# Mutating a nanobody against a VbhA domain protein

The surface covered by the nanobody was a largely helical face of an antitoxin VbhA domain-containing protein from Planctomycetia, where hydrophobic side chains lay among charged ones.

Target sequence: MATATTASALNRMLDPPSRSLSVEAARVIVALEIDAALQDRIEELADRCNEGMLTPEERAEYDGYVEGAEILSLLKLKARRLLGGRDVA

Starting nanobody: QVQLQESGGGLVQAGGSLRLSCKASGITVRSYIMTWYRQAPGKERELVALIRLLGGTTTVDSVKGRFTISRDNVQNTVYLEMNNLKPEDTAVYYCNALDVKTLEEYWGQGTQVTVSS

Structure prediction before any mutation:
């Protein structure tokens, strides 16, 4: 589970490398998708979460996907900024 | 169609308080990672606070102790309570919804917060 410090630290760590991305790398990052099998697993865990049925192991797995989504969202935001300031805009 | 509609911004004196609202339609806020971002003129958009599906929250250090994110699942609304406001908090504040499984995101149009000294 990410904390306020974790989110701030991730932004600070990701900002310098995001400025060095090539346009091609930024396009790949913006287009990242979760594969269908993993989407099904996340949906299954979300349903079990809504029903109060997550085991401790499933809770840890789900928290990992939530944290991963947060990281990817920040990375995509930075990549979009690079693209929006050049040929994409 | 998904819409996020921010409100509650305005002009306030330093030390004052505001409560921003983000009312959602087309999605259920309980099922998304809901985030407030802000963007000051000439600066990059930055994360301010988020609330996760299970209710865990994160608030960045610059506003810790002053800003609180919360969620009302019945009203399908996310709030940002801002206290002890400072001129450096002046920005457009944006609501964001992130789908964990697809990584799709939705953005509101923003609400202006201006803190005068």

Residues are numbered sequentially along each chain, without an antibody numbering scheme. All structures and outcomes here come from modelling and remain untested by experiment. Each step mutated the nanobody that was best at the time, called the reference, beginning with the starting design.

Step 1. Taken alone, L54R was predicted to tighten binding, and it became the reference. In CDR2, leucine had rested against the target's C49 and R59. Arginine kept both contacts, reached Y62 and formed a salt bridge with D63. Its long chain could pack while its charged tip paired with the acid, which probably outweighed repulsion from the target's R59.

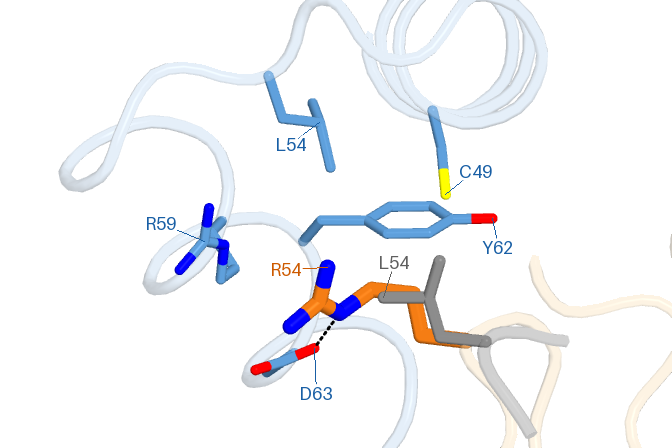
L54R near the target's C49, R59, Y62 and D63, with the old side chain gray, the new one orange and target residues blue. These views use one predicted model apiece and draw its polar contacts as dashes; the description keeps to bonds found in a majority of the models.

Step 2. T57F was dropped, with much weaker predicted binding. This CDR2 threonine had only grazed the target's T3 and A4, and phenylalanine merely brushed T3. Binder I33 gained contact with target E70, but binder R52 and R54 lost their packing on E70 and Y62, respectively. The ring may have unsettled the loop, though these small shifts hardly explained so large a loss.

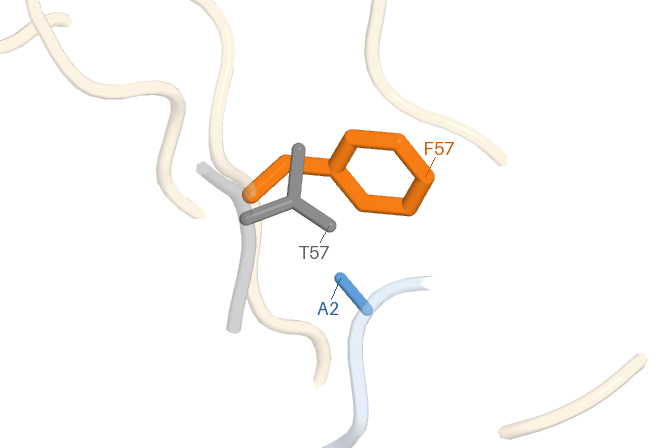
T57F beside the target's A2.

Step 3. V100I/T102L, set against the reference, was a far weaker binder in the model and was discarded. In CDR3, V100 had nestled among the target's I42, Y65, V66 and A69, while T102 lightly touched Q39. The variant had no reliable placement. Isoleucine may have overfilled a snug site, but the leucine could also have been responsible.

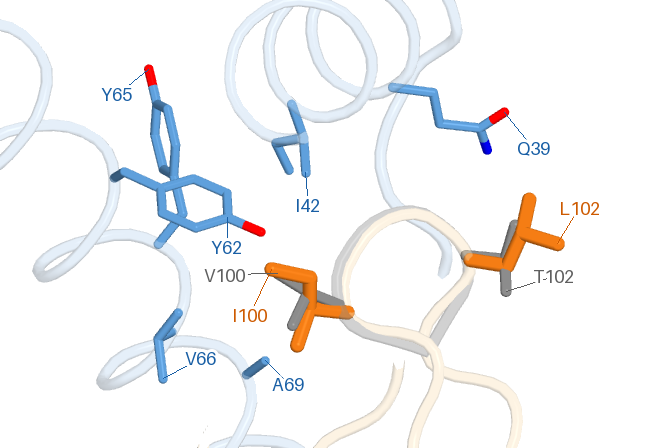
V100I/T102L with the target's Q39, I42, Y65, V66 and A69.

Step 4. By itself, R30T was expected to bind about as tightly as the reference, which stayed in place. The CDR1 arginine had skimmed the target's C49 and N50, and threonine made no lasting contact. This edge position apparently contributed little.

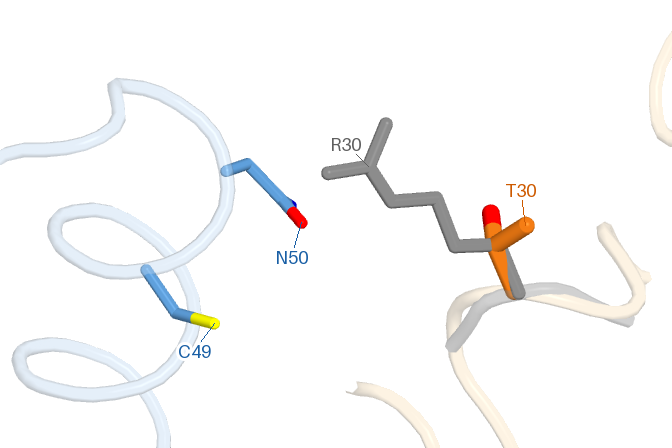
R30T near the target's C49 and N50.

Step 5. R52L/T58I was set aside, as its computed binding was far worse. In CDR2, R52 had packed on the target's V66 and E70 and made a salt bridge with E70. T58 had touched target A7 and hydrogen-bonded to the backbone of T3. Neither replacement could supply those polar interactions, a plausible reason why the model found no convincing complex, though their effects were not separated.

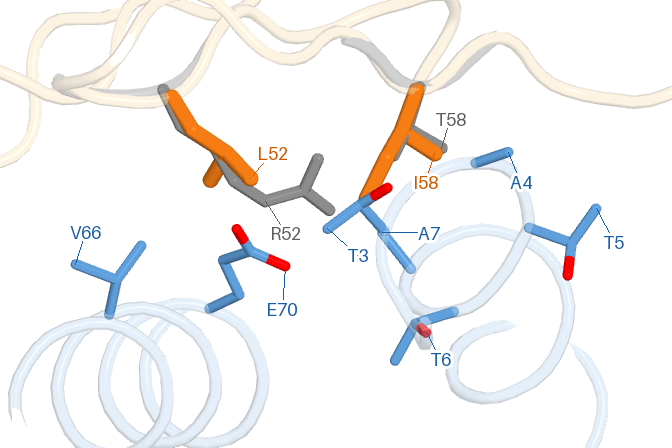
R52L/T58I laid onto the earlier design's pose, with the target's T3, A7, V66 and E70.

Step 6. Against the reference, L50I/T102K/L103D was a much weaker predicted binder and went no further. Binder L50 had lain against target E70, and T102 had grazed Q39. In CDR3, L103 had sat among the target's I34, A69, L72 and K76. The variant's position was uncertain. Burying aspartate in that mostly hydrophobic patch would be costly, making L103D a suspect among the three.

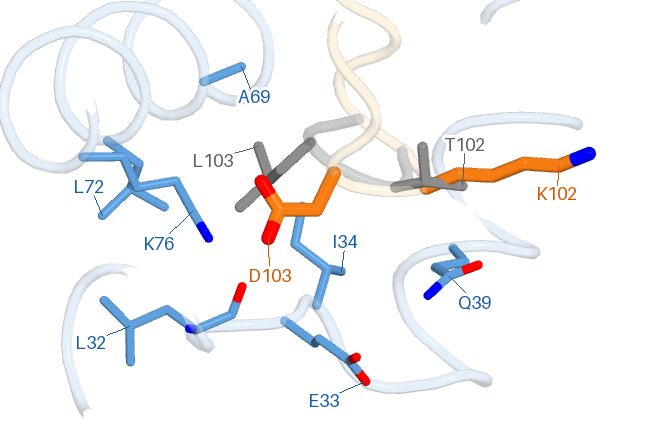
L103D/T102K laid onto the earlier design's pose, with the target's I34, Q39, A69, L72 and K76.

Step 7. I33Y/L98T/L103G was predicted to bind far less tightly and was not kept. I33 in CDR1 had covered target V66, while L98 in CDR3 had covered A69 and S73. No dependable binding arrangement emerged. Shrinking both leucines while enlarging residue 33 probably spoiled the fit along the target helix.

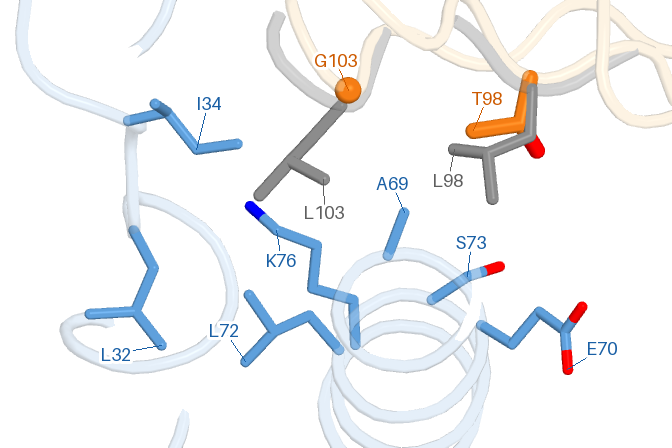
L103G/L98T laid onto the earlier design's pose, with the target's I34, A69, L72, S73 and K76.

Step 8. R52Y/R54L/T57R was dropped for much poorer modelled binding. It removed the two CDR2 arginines that had paired with the target's E70 and D63, and put a new one at the periphery. The model could not dock it with confidence. Losing both salt bridges was a likely cause, although T57R may have contributed.

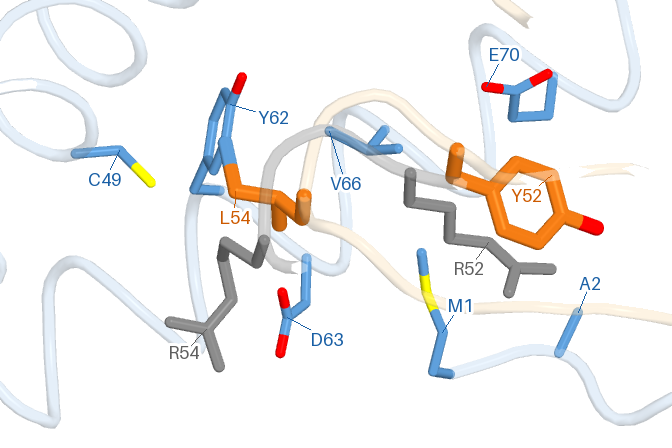
R54L/R52Y near the target's C49, Y62, D63, V66 and E70.

Step 9. R30L/I33V/L98K, compared with the reference, was a far weaker binder by prediction and was rejected. It too lacked a trustworthy placement. Since position 30 had tolerated threonine, suspicion fell on the other mutations: valine offered less surface to target V66, and lysine brought a charge to where leucine had packed on A69 and S73.

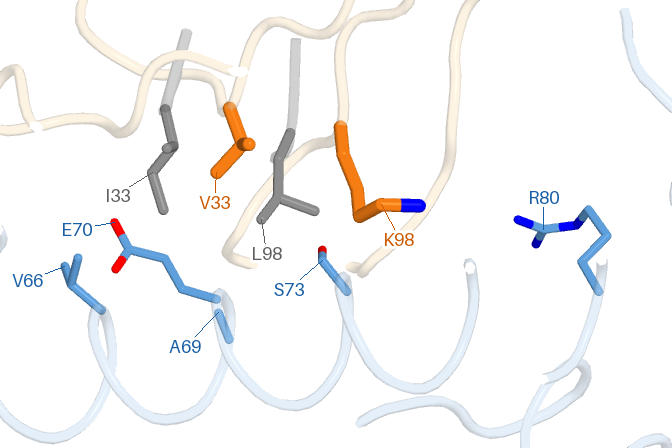
L98K/I33V with the target's V66, A69, E70, S73 and R80.

Step 10. Taken together, L53P/K101S was expected to bind more tightly and became the reference. In CDR2, proline packed on the target's Y62 and V66, which leucine had only brushed. In CDR3, lysine had lain against the target's Q39, I42 and E43, whereas serine kept the first two contacts and hydrogen-bonded to E43. Binder S31 also gained a hydrogen bond to target N50. Proline may have stiffened its loop in a useful shape, but either mutation could account for the gain.

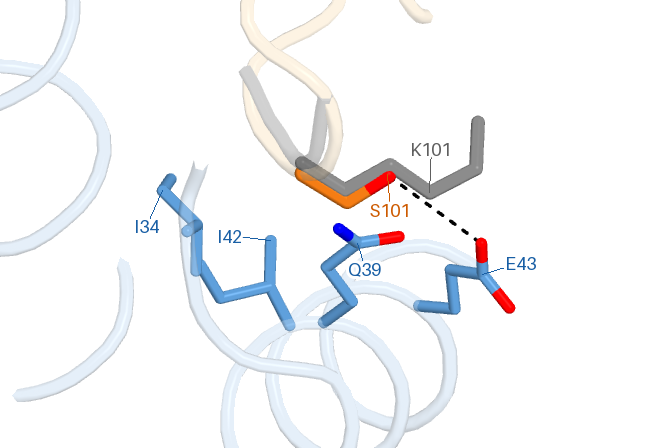
K101S with the target's Q39, I42 and E43.

Step 11. T28A/S31R brought no predicted gain or loss, so the reference stood. In CDR1, position 28 made no persistent contact with either side chain. R31 exchanged serine's hydrogen bond to target N50 for packing on A46 and a salt bridge with D47, while binder R30 picked up a bond to N50. Exposed salt bridges compete with water, which may explain the even trade.

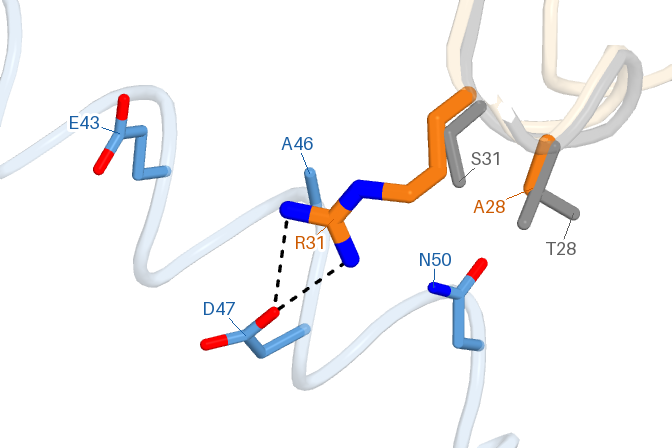
S31R/T28A near the target's E43, A46, D47 and N50.

Step 12. S31R/L50N/T58N, set against the reference, was a stronger predicted binder and replaced it. R31 traded the bond to target N50 for salt bridges with E43 and D47. The new asparagines made only light contacts where binder L50 had packed on target E70, and T58 on T6 and A7. However, binder I33 now packed on E70, and the backbones of binder T59 and D61 hydrogen-bonded to the target's T5 and S8, respectively. Given step 11, the asparagines were the likelier source of the gain, perhaps by letting the target's N-terminal segment settle closer.

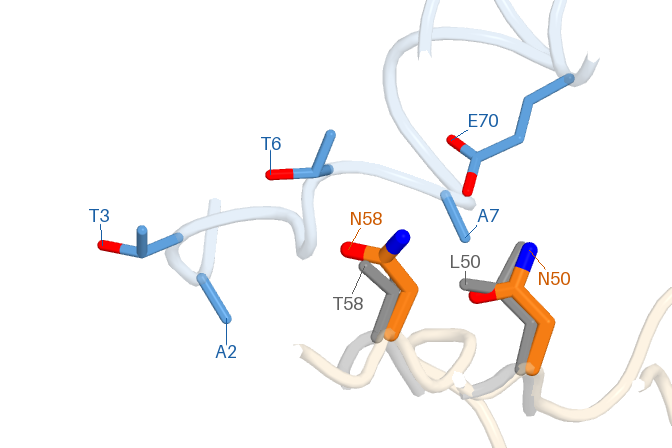
T58N/L50N with the target's T3, T6, A7 and E70.

Step 13. On its own, L103N was predicted to bind less tightly and was not retained. Asparagine still touched target L72 and hydrogen-bonded to K76 and the backbone of A69, but lost leucine's packing on I34, A69 and K76. Binder V100 also lost contact with A69, and D61 lost a bond to target S8. The new hydrogen bonds apparently could not repay the lost hydrophobic burial.

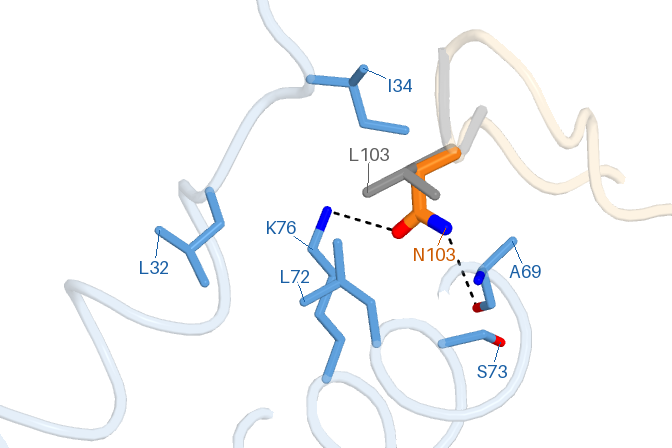
L103N among the target's I34, A69, L72 and K76.

Step 14. P53F was dropped, with far worse computed binding. Phenylalanine kept target Y62 and reached A46 but gave up V66. Binder R54 lost its packing on Y62, and D61 lost a bond to target S8. The ring was probably too bulky for a site that had accommodated leucine and proline.

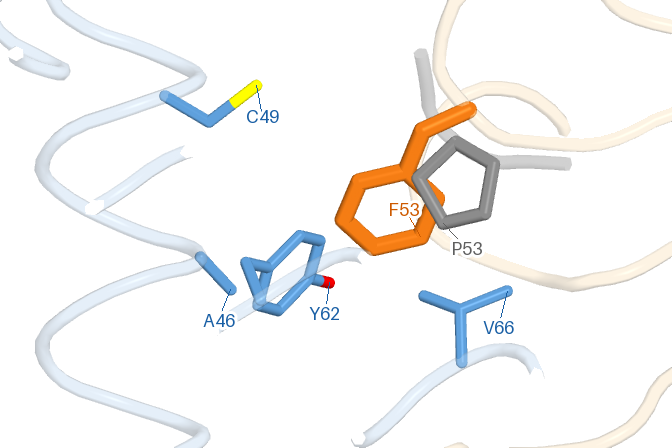
P53F with the target's A46, C49, Y62 and V66.

Step 15. R31G was an equivalent binder in the model, and the reference was unchanged. Glycine gave up the salt bridges with the target's E43 and D47 and made no stable contact, while binder R54 gained packing on target D63. As step 11 had suggested, the bridges at position 31 seemed to add little.

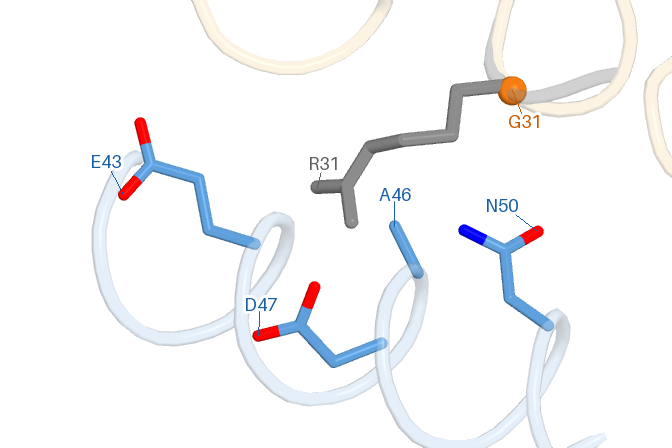
R31G near the target's E43, A46, D47 and N50.

Step 16. Together, R31N/S101L/L103V was expected to bind much less tightly and was discarded. N31 replaced the salt bridges with a hydrogen bond to target N50. L101 packed on the target's I42 and E43 but lost Q39 and the hydrogen bond to E43, and the shorter V103 no longer reached A69. Farther away, binder E44 lost its salt bridge with target R19, and D61 its bonds to S8. Since position 31 had been forgiving, the CDR3 mutations were the more probable cause.

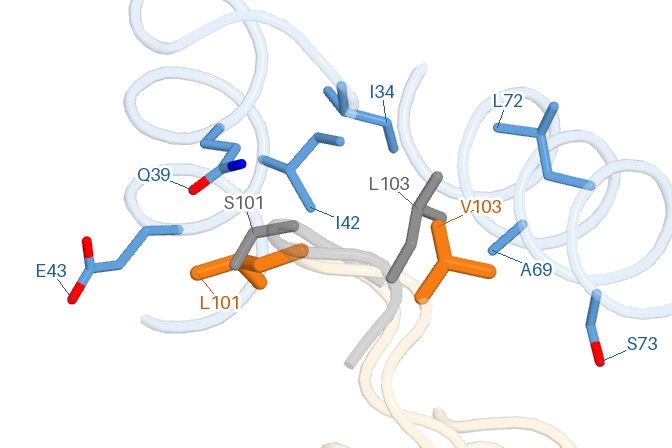
L103V/S101L with the target's I34, Q39, I42, E43, A69 and L72.

The best design overall came from step 12 and carried S31R/L50N/L53P/L54R/T58N/K101S. It had a confidently modelled interface and was predicted to bind far better than the starting nanobody.

Final nanobody: QVQLQESGGGLVQAGGSLRLSCKASGITVRRYIMTWYRQAPGKERELVANIRPRGGTNTVDSVKGRFTISRDNVQNTVYLEMNNLKPEDTAVYYCNALDVSTLEEYWGQGTQVTVSS

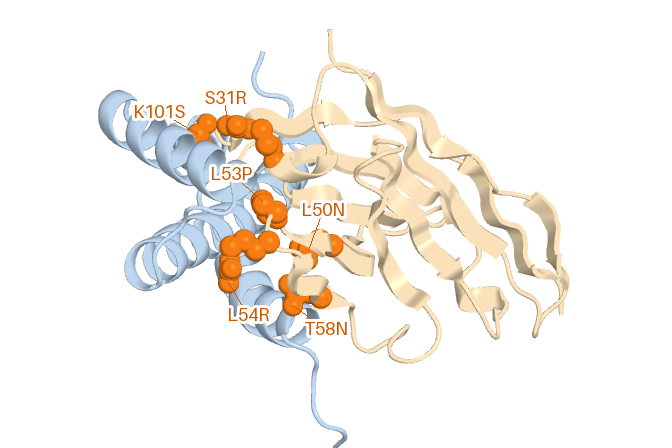
The final complex, with the target pale blue, the binder pale orange and side chains that differ from the start as orange spheres.

For this target, the predictions favored a closely fitted hydrophobic core of binder I33, L98, V100 and L103 along the helix running through target Y65 to K76. The evidence was most direct for leucine at 103, since the others changed only in combinations. In CDR2, they favored arginine at 54 for target D63, probably arginine at 52 for E70, and a compact proline at 53. Serine at 101 and asparagines at 50 and 58 belonged to favorable combinations, while binder positions 28, 30 and 31 appeared tolerant. The predictions argued against phenylalanine at 53 or 57, polar or shortened side chains in the core, and counting on an extra hydrogen bond or exposed salt bridge to improve binding.